# Mutating a minibinder against a HIT domain-containing protein

The target is a HIT domain-containing protein from Actinomycetes.

Target sequence: MASVFSKIITGDLPARFVYRDKTCVAFLSIEPLRYGHTLVVPVEEVDKWTDLDPQTWTHLNEVALEIGEAIKNAYDTPRTGYVIAGFDVPHTHIHLFPTEKMEEYDFAKAYAAEDTDDAAMDEAAARIRQHLGTNEDGYRED

Starting binder sequence: RVLTPDEVPYARFLRALREFTAQAESREEAKRVARRLFKYALGSKVVGVYRAAFEQAMRELDQ

Predicted complex (target, then binder):
């Protein structure tokens, strides 16, 4: 059965997209470590990142670099966190989140989805899209 | 015969809810899965359509 992320990619489930191309998408985590927490996900459903085609892996990280810069500038934090864990959804995803201290690298402290503020989530998507030049579906605008 | 714009997201989301909840080992786990999936819809301009599908899935789990 297709993963939750594959269902988001195909449009069977909605998400707050910030980026989309032929190879990958990026959308906000519903359980953010901090607002702006974004997942970069390949269209191809491959469980472990070590099993990705090298060209796909390279493209994911080119996109992650651009989004990581956008997140840092959107939130004016000294760093963007980069983590691949992979235990929750068997579909490769890179976690990118604005961060200023090591203690924030703790998924046990993430907001539960029901505790997130919708206006803050909408603003997070809008800020990141503005820095990337993408629309609400994640596609690059003219 | 053609689905309206609201009927397409309703049908697709309800199908996804049914697929993922069917894998759950208990009714309570199935409900947790459905609630988690609905959280993806909270920012949508048609959140009311997704809510209707979610409520239908929850009713089905109570049967």
């Amino acid at each position: 059965m297709a993963s939750v992320f594959s269902k988001i990619i195909t449009g069977d489930l909605p998400a707050r997209f910030v980026y989309r191309d032929k190879t990958c998408v990026a959308f906000l985590s519903i359980e953010p470590l901090r607002y702006g927490h974004t997942l970069v996900v390949p269209v191809e459903e491959v469980d472990k990142w070590t099993d990705l085609d090298p060209q796909t892996w390279t493209h994911l990280n080119e996109v992650a670099l651009e989004i990581g810069e956008a997140i840092k500038n959107a939130y004016d934090t000294p760093r963007t966190g980069y983590v691949i864990a992979g235990f929750d959804v068997p579909h490769t995803h890179i976690h990118l989140f604005p961060t200023e201290k090591m203690e924030e690298y703790d998924f046990a402290k993430a907001y539960a989805a029901e505790d997130t503020d919708d206006a803050a989530m909408d603003e997070a998507a809008a800020r990141i899209r503005q820095h990337l030049g993408t629309n609400e579906d994640g596609y690059r605008e003219d | 015969r053609v689905l309206t714009p609201d009927e397409v997201p309703y049908a697709r989301f309800l199908r996804a809810l049914r697929e993922f909840t069917a894998q759950a080992e208990s009714r309570e786990e199935a409900k947790r899965v459905a609630r988690r999936l609905f959280k993806y819809a909270l920012g949508s301009k048609v959140v009311g359509v997704y809510r209707a599908a979610f409520e239908q899935a929850m009713r089905e789990l109570d049967q």

The structures and outcomes described here are computed predictions rather than laboratory measurements.

## Helix 1 and its neighbours

Step 1 makes two mutations in the binder: Gln23 to Glu in helix 1 and Arg35 to Tyr in helix 2. Gln23 rests against target Met1, while Arg35 has no steady partner. After these mutations, the predicted affinity is higher, and the variant becomes the reference, the design on which further mutations are made. Glu23 stays against Met1, and Tyr35 reaches target Glu114. Binder Lys39 also gains a hydrogen bond to target Thr116 and a salt bridge to Asp118. These contacts may help, but this step cannot divide the credit between the mutations.

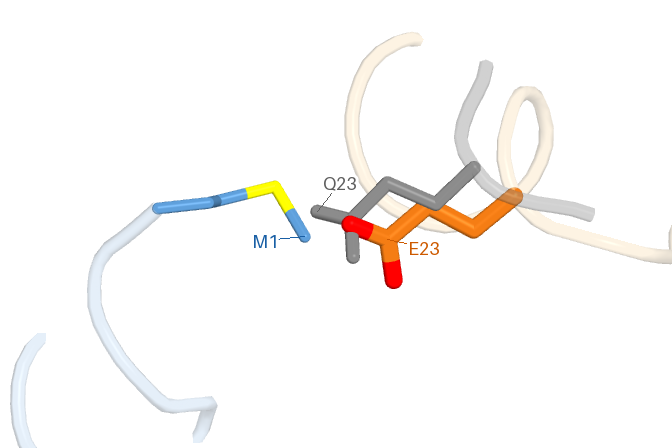
Gln23 to Glu beside target Met1, with the old side chain in gray, the new one in orange and target residues in blue. Throughout, dashed lines are the polar contacts of just the one model drawn; the text follows the consensus of the predictions, so the two can differ.

Step 2 changes Ala16 to Gln in helix 1 and Tyr50 to Trp in helix 3. The original residues touch target Leu13 and Pro14, respectively. With both mutations present, modelled binding appears greatly diminished, and the reference stands. Both contacts survive, and Gln16 adds a hydrogen bond to target Lys7. However, binder Arg12 loses its hydrogen bond to the backbone of target Thr10 and its packing against Gly11 and Asp12. Either larger side chain might be displacing helix 1.

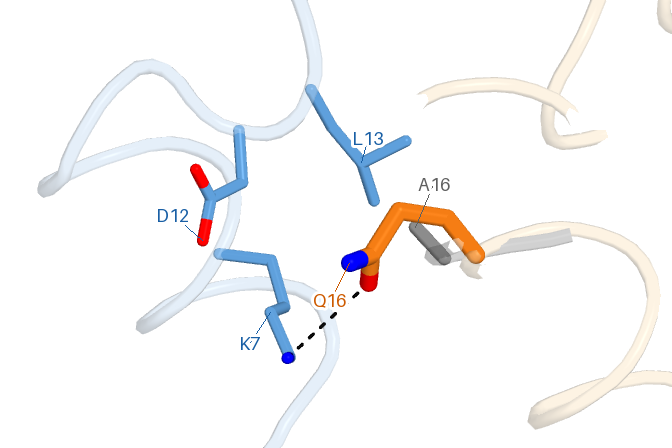
Ala16 to Gln, with target Lys7, Asp12 and Leu13.

Step 3 changes Phe20 to Tyr, at a helix 1 position touching target Met1, Val4 and Lys7. The variant gives a predicted loss of affinity and is set aside. Tyr20 still touches Met1 and Lys7, but trades packing against Val4 for hydrogen bonds to the backbone of target Ala2, Ser3 and Val4. The site seems to prefer a snug nonpolar ring, perhaps because burying a hydroxyl costs more than its bonds return.

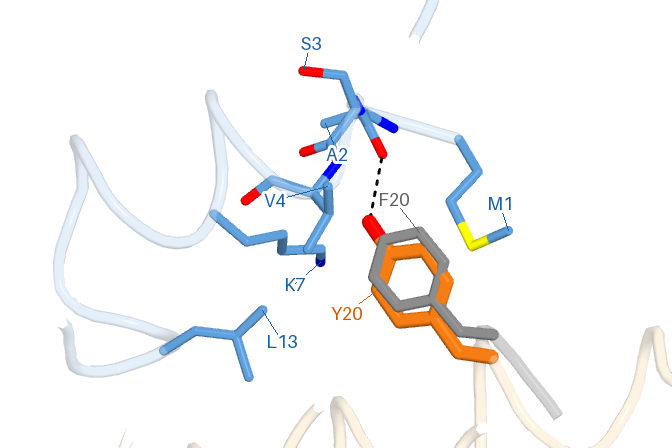
Phe20 to Tyr, with target Met1 through Val4 and Lys7.

Step 4 changes Ala41 to Glu in helix 2, where the alanine only grazes target Pro14. Compared with the reference, this mutation produces far looser predicted binding and is dropped. The variant cannot be placed reliably on the target, so its contacts are unknown. Plausibly, a long, charged side chain does not fit so close to a nonpolar proline.

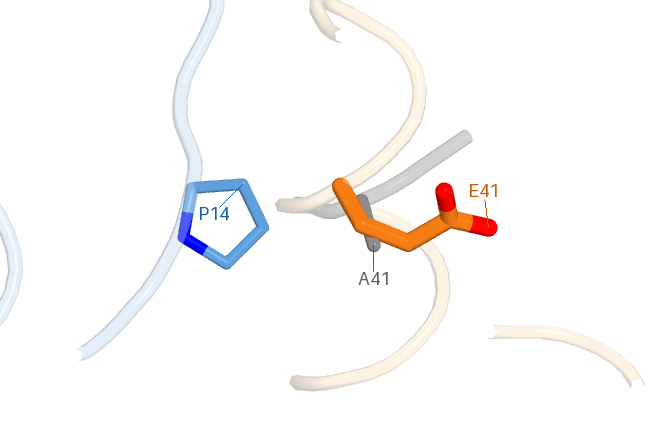
Ala41 to Glu near target Pro14.

Step 5 combines Ala16 to Ile with Phe20 to His. Ala16 touches target Leu13, and Phe20 touches Met1, Val4 and Lys7. After the pair of mutations, the computed affinity is much lower, and neither is kept. Ile16 reaches target Lys7 and Asp12 as well as Leu13, while His20 hydrogen-bonds to Lys7 but leaves Val4. Binder Arg12 again loses its bond to target Thr10, and binder Phe13 leaves target Pro14. Crowding at position 16, polarity at position 20, or both could be responsible.

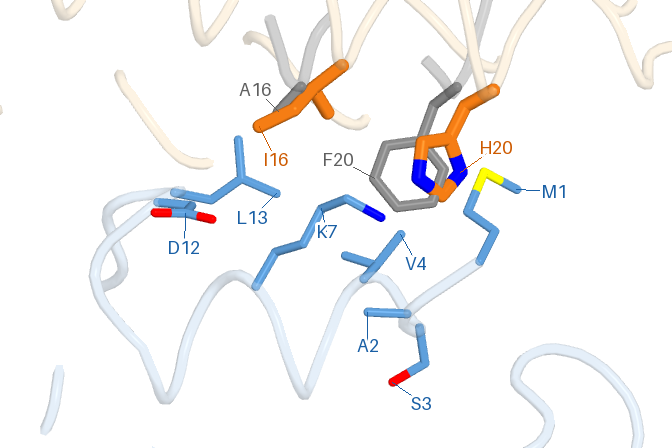
Phe20 to His and Ala16 to Ile, with target Met1, Val4, Lys7, Asp12 and Leu13.

## Helix 2 and the flanking loops

Step 6 changes Lys45 to Leu. This residue, in the loop after helix 2, forms a salt bridge with target Glu136. With leucine present, predicted binding appears diminished, so the lysine stays. Leu45 merely brushes Glu136. The likely cost is the lost charge pair, which a hydrocarbon side chain cannot replace.

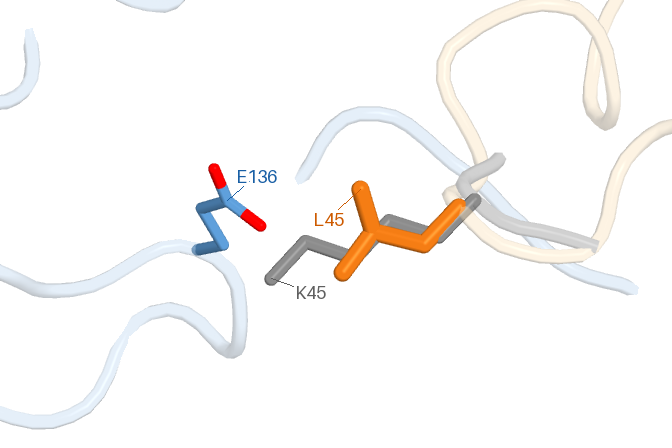
Leu replacing Lys45 near target Glu136.

Step 7 changes Leu42 to Met, at the end of helix 2, where leucine lies against target Asp118. The variant gives a predicted gain in affinity and becomes the reference. Met42 keeps the same partner. Elsewhere, binder Arg36 gains contact with target Ile30, while binder Lys39 gives up a hydrogen bond to the backbone of target Ala113. The unbranched, flexible methionine may fit the available space more easily, although the contacts alone do not establish this.

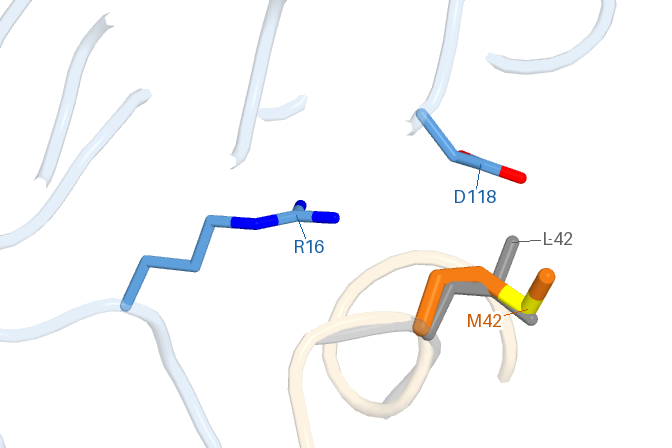
Leu42 to Met, with target Arg16 and Asp118.

Step 8 pairs Tyr40 to His with Lys45 to Asn. Tyr40, in helix 2, covers a nonpolar patch of target Ile8, Ala15, Phe27 and Ile30, and Lys45 pairs with target Glu136. Relative to the reference, the mutations produce looser predicted binding and are discarded. His40 covers much of the patch, exchanging Ala15 for Pro14, but Asn45 finds no lasting partner. The missing salt bridge is a likely contributor, given step 6, though the more polar histidine may share the cost.

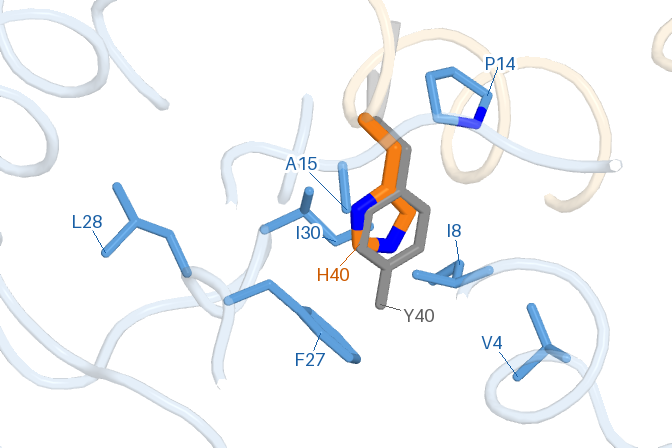
Tyr40 to His, with target Ile8, Pro14, Ala15, Phe27 and Ile30.

Step 9 changes Glu25 to Asp in the loop before helix 2, where the glutamate has no regular contact with the target. After this mutation, the predicted affinity is about the same, and the reference is retained. Asp25 also stays clear of the target. Shortening a side chain outside the interface while keeping its charge apparently matters little.

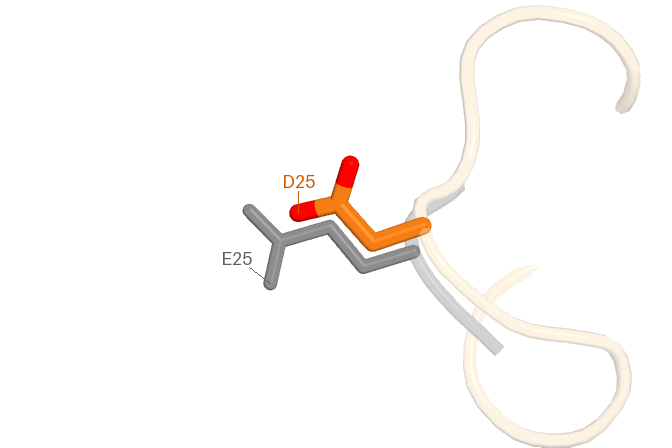
Glu25 to Asp, with no target residue close enough to be drawn.

Step 10 changes Tyr40 to Leu, again at the patch of target Ile8, Ala15, Phe27 and Ile30. With leucine present, modelled binding appears essentially unaffected, and the reference keeps its tyrosine. Leu40 holds Ile8 and Ile30 and touches target Leu13 and Pro14 in place of Ala15 and Phe27. Binder Arg36 and Lys39 lose contact with Ile30, at no evident net cost. A branched aliphatic side chain can apparently stand in for the ring.

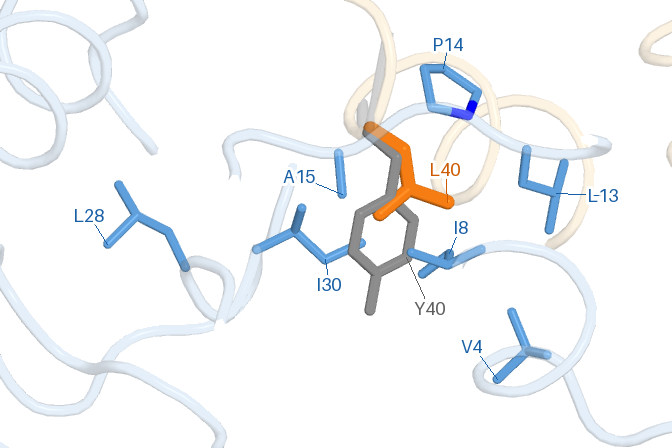
Tyr40 to Leu, with target Ile8, Leu13, Pro14, Ala15 and Ile30.

Step 11 changes Met42 to Tyr, at the position lying against target Asp118. The variant shows a large predicted loss of affinity, and methionine stays. Tyr42 still touches Asp118, so the contacts offer no explanation. A site that accepts leucine and favors methionine may lack room for a rigid ring.

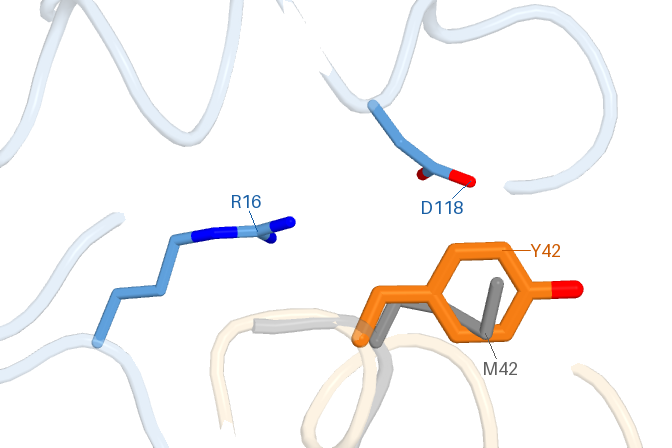
Met42 to Tyr, with target Arg16 and Asp118.

Step 12 changes Gly43 to Lys just after helix 2, where the glycine lightly touches target Arg16 and Asp122. Compared with the reference, the mutation produces far looser computed binding and is not kept. Lys43 only skims target Ala15, Arg16 and Asp122, forming no salt bridge. Glycine often permits backbone angles at the end of a helix that strain other residues, and a positive charge near Arg16 may add a penalty.

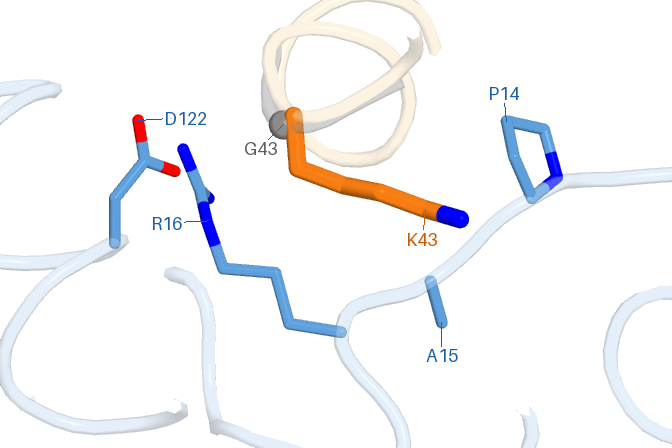
Gly43 to Lys, with target Ala15, Arg16 and Asp122.

Step 13 changes Tyr40 to Met, replacing the ring that meets target Ile8, Ala15, Phe27 and Ile30. After this mutation, the predicted affinity is lower, so tyrosine remains. Met40 touches target Leu13, Pro14 and Ile30 but, unlike leucine, misses Ile8. Binder Lys39 also leaves Ile30 and shifts its hydrogen bond to the backbone of target Thr116. Being nonpolar seems insufficient here, and a shape that reaches Ile8 may matter too.

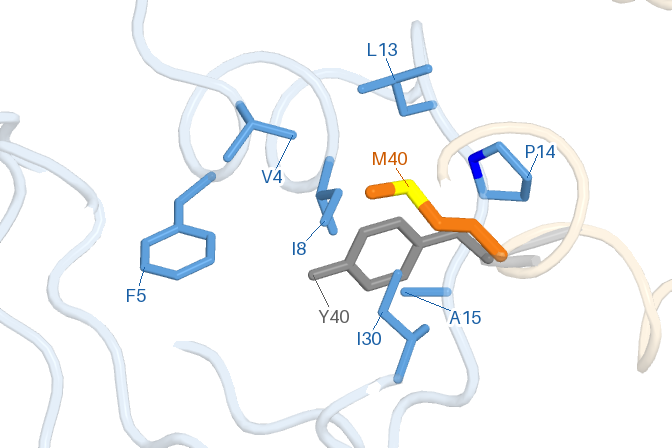
Tyr40 to Met, with target Ile8, Leu13, Pro14, Ala15 and Ile30.

Step 14 changes Tyr35 to Arg, restoring the starting residue where tyrosine touches target Glu114. With arginine present, predicted binding appears about the same, and the reference is unchanged. Arg35 has no steady partner, and binder Lys39 loses its contact with target Ile30 and its hydrogen bond to Thr116. These contacts thus seem dispensable. The gain in step 1 may owe more to Glu23, although that mutation is not tested alone.

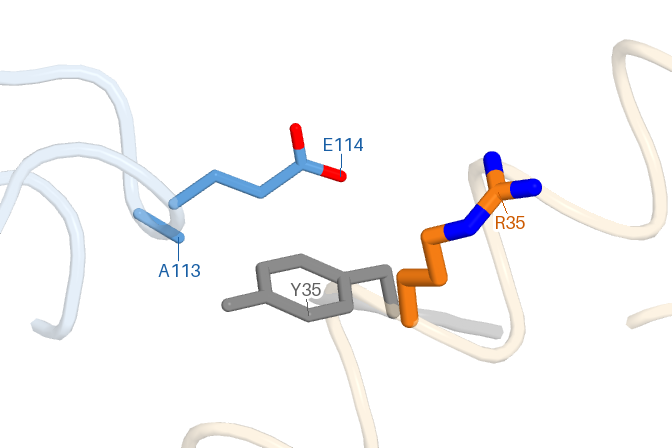
Tyr35 to Arg, with target Ala113 and Glu114.

## Side chains along helices 1 and 2

Step 15 changes Pro9 to Arg in helix 1, where the proline makes no sustained contact with the target. The variant gives a predicted gain in affinity and becomes the reference. Arg9 makes no such contact either, so the interface does not explain the result. Replacing proline may steady the helix, or the positive charge may suit a target with a net negative charge.

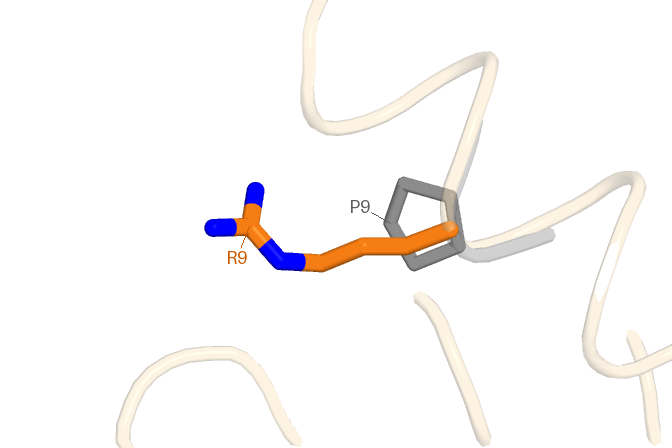
Pro9 to Arg, with no target residue near enough to be shown.

Step 16 changes Glu19 to Trp in helix 1, where the glutamate forms a salt bridge with target Lys7. Compared with the reference, the mutation produces looser predicted binding and is set aside. Trp19 leans on target Met1, which binder Phe20 no longer touches. The ring appears to sacrifice a charge pair only to take over a neighbour's contact.

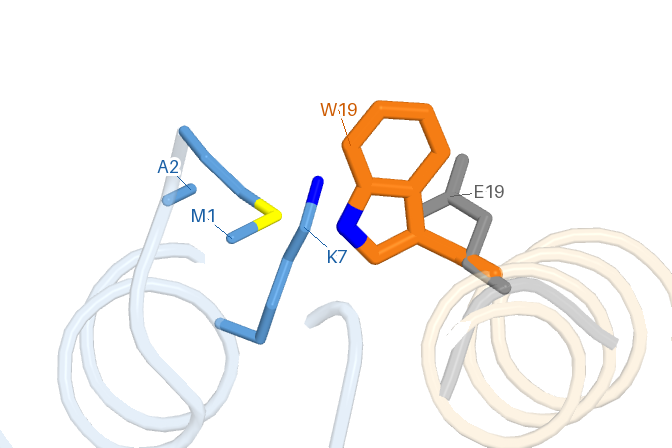
Glu19 to Trp, with target Met1, Ala2 and Lys7.

Step 17 changes Arg36 to Tyr in helix 2. The arginine lies along target Ile30 and forms a salt bridge with Glu31. After this mutation, the computed affinity is much lower, and arginine is retained. No dependable arrangement of the complex emerges, so new contacts cannot be assigned. Arginine probably suits this spot because it offers both a hydrocarbon stem for Ile30 and a positive tip for Glu31.

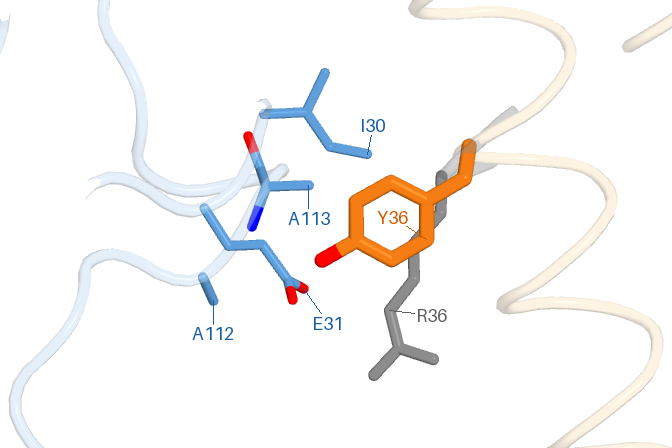
Arg36 to Tyr, with the variant laid onto the reference's pose beside target Ile30 and Glu31.

Step 18 changes Phe20 to Trp, where the phenyl ring now touches target Met1, Ser3, Val4 and Lys7. With tryptophan present, modelled binding appears greatly diminished, and Phe20 stays. Trp20 keeps Met1, Ser3 and Val4 but loses Lys7, while binder Tyr40 parts from target Phe27. Together with the tyrosine result, this suggests a site closely matched to phenylalanine in size and polarity.

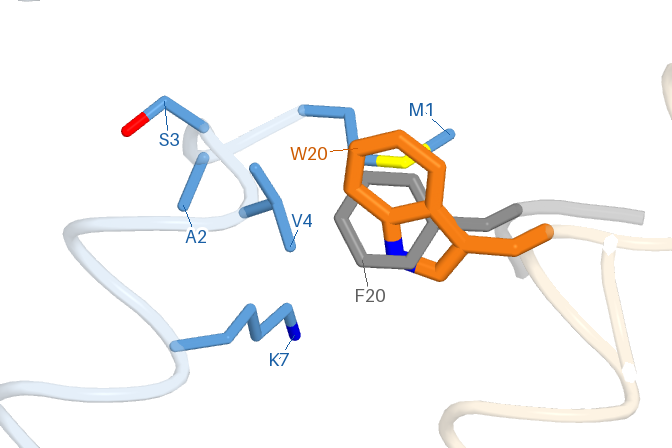
Phe20 to Trp, with target Met1 through Val4 and Lys7.

Step 19 changes Tyr35 to Phe, removing the hydroxyl from the ring that touches target Glu114. The variant is predicted to match the reference roughly in affinity and is not adopted. Phe35 keeps the contact with Glu114. The hydroxyl appears unnecessary, consistent with this position's tolerance of arginine.

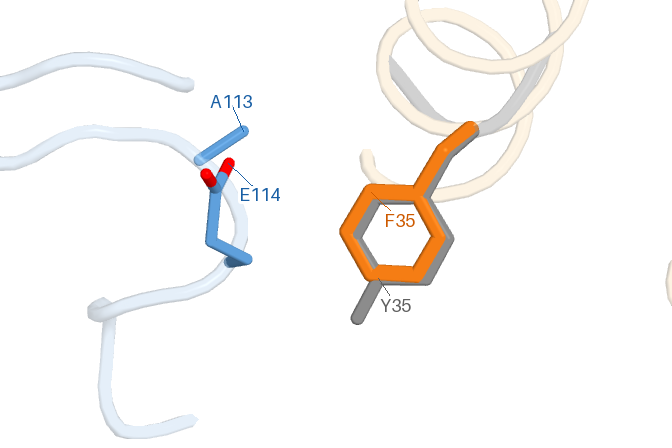
Tyr35 to Phe, with target Ala113 and Glu114.

## What this target wants from a binder

The best design overall is the reference from step 15, which carries Pro9 to Arg, Gln23 to Glu, Arg35 to Tyr and Leu42 to Met. It is predicted to bind far better than the starting design, with a confidently modelled interface.

Final binder sequence: RVLTPDEVRYARFLRALREFTAEAESREEAKRVAYRLFKYAMGSKVVGVYRAAFEQAMRELDQ

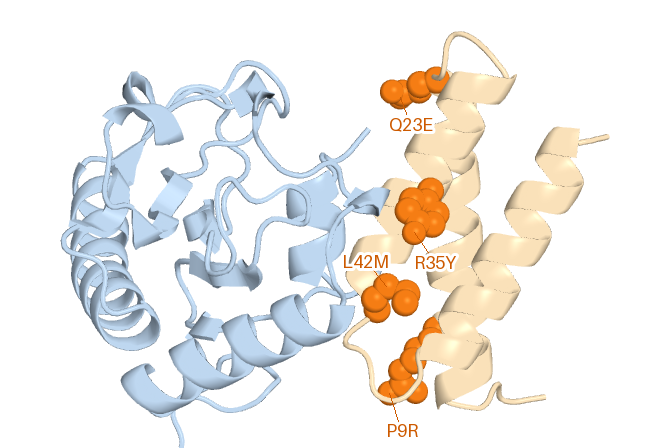
The final complex, with the target in pale blue, the binder in pale orange and the side chains that differ from the start as orange spheres.

The predictions favor closely fitted nonpolar side chains. Binder position 20 prefers phenylalanine against target Met1, Ser3, Val4 and Lys7. Position 40 takes tyrosine or leucine over target Ile8 and Ile30, and position 42 does best with methionine beside target Asp118. Binder Phe13, Leu37 and Tyr50 extend this packing onto target Leu13, Val4 and Pro14, though their individual contributions are untested.

The predictions also favor keeping complementary charges: binder Glu19 with target Lys7, Arg36 with Glu31, and Lys45 with Glu136. Binder Arg12 and Lys39, neither of them mutated, add salt bridges to target Asp12 and Asp118. Position 35 is permissive, and arginine is preferred to proline at position 9 despite making no steady contact.

The changes to avoid, by these predictions, are neutralizing the tested salt bridges, placing long charged residues at Ala41 or Gly43, and using tyrosine or tryptophan at position 20, methionine at 40 or tyrosine at 42. Alanine is the safer choice at position 16, although larger residues there are tried only alongside other mutations.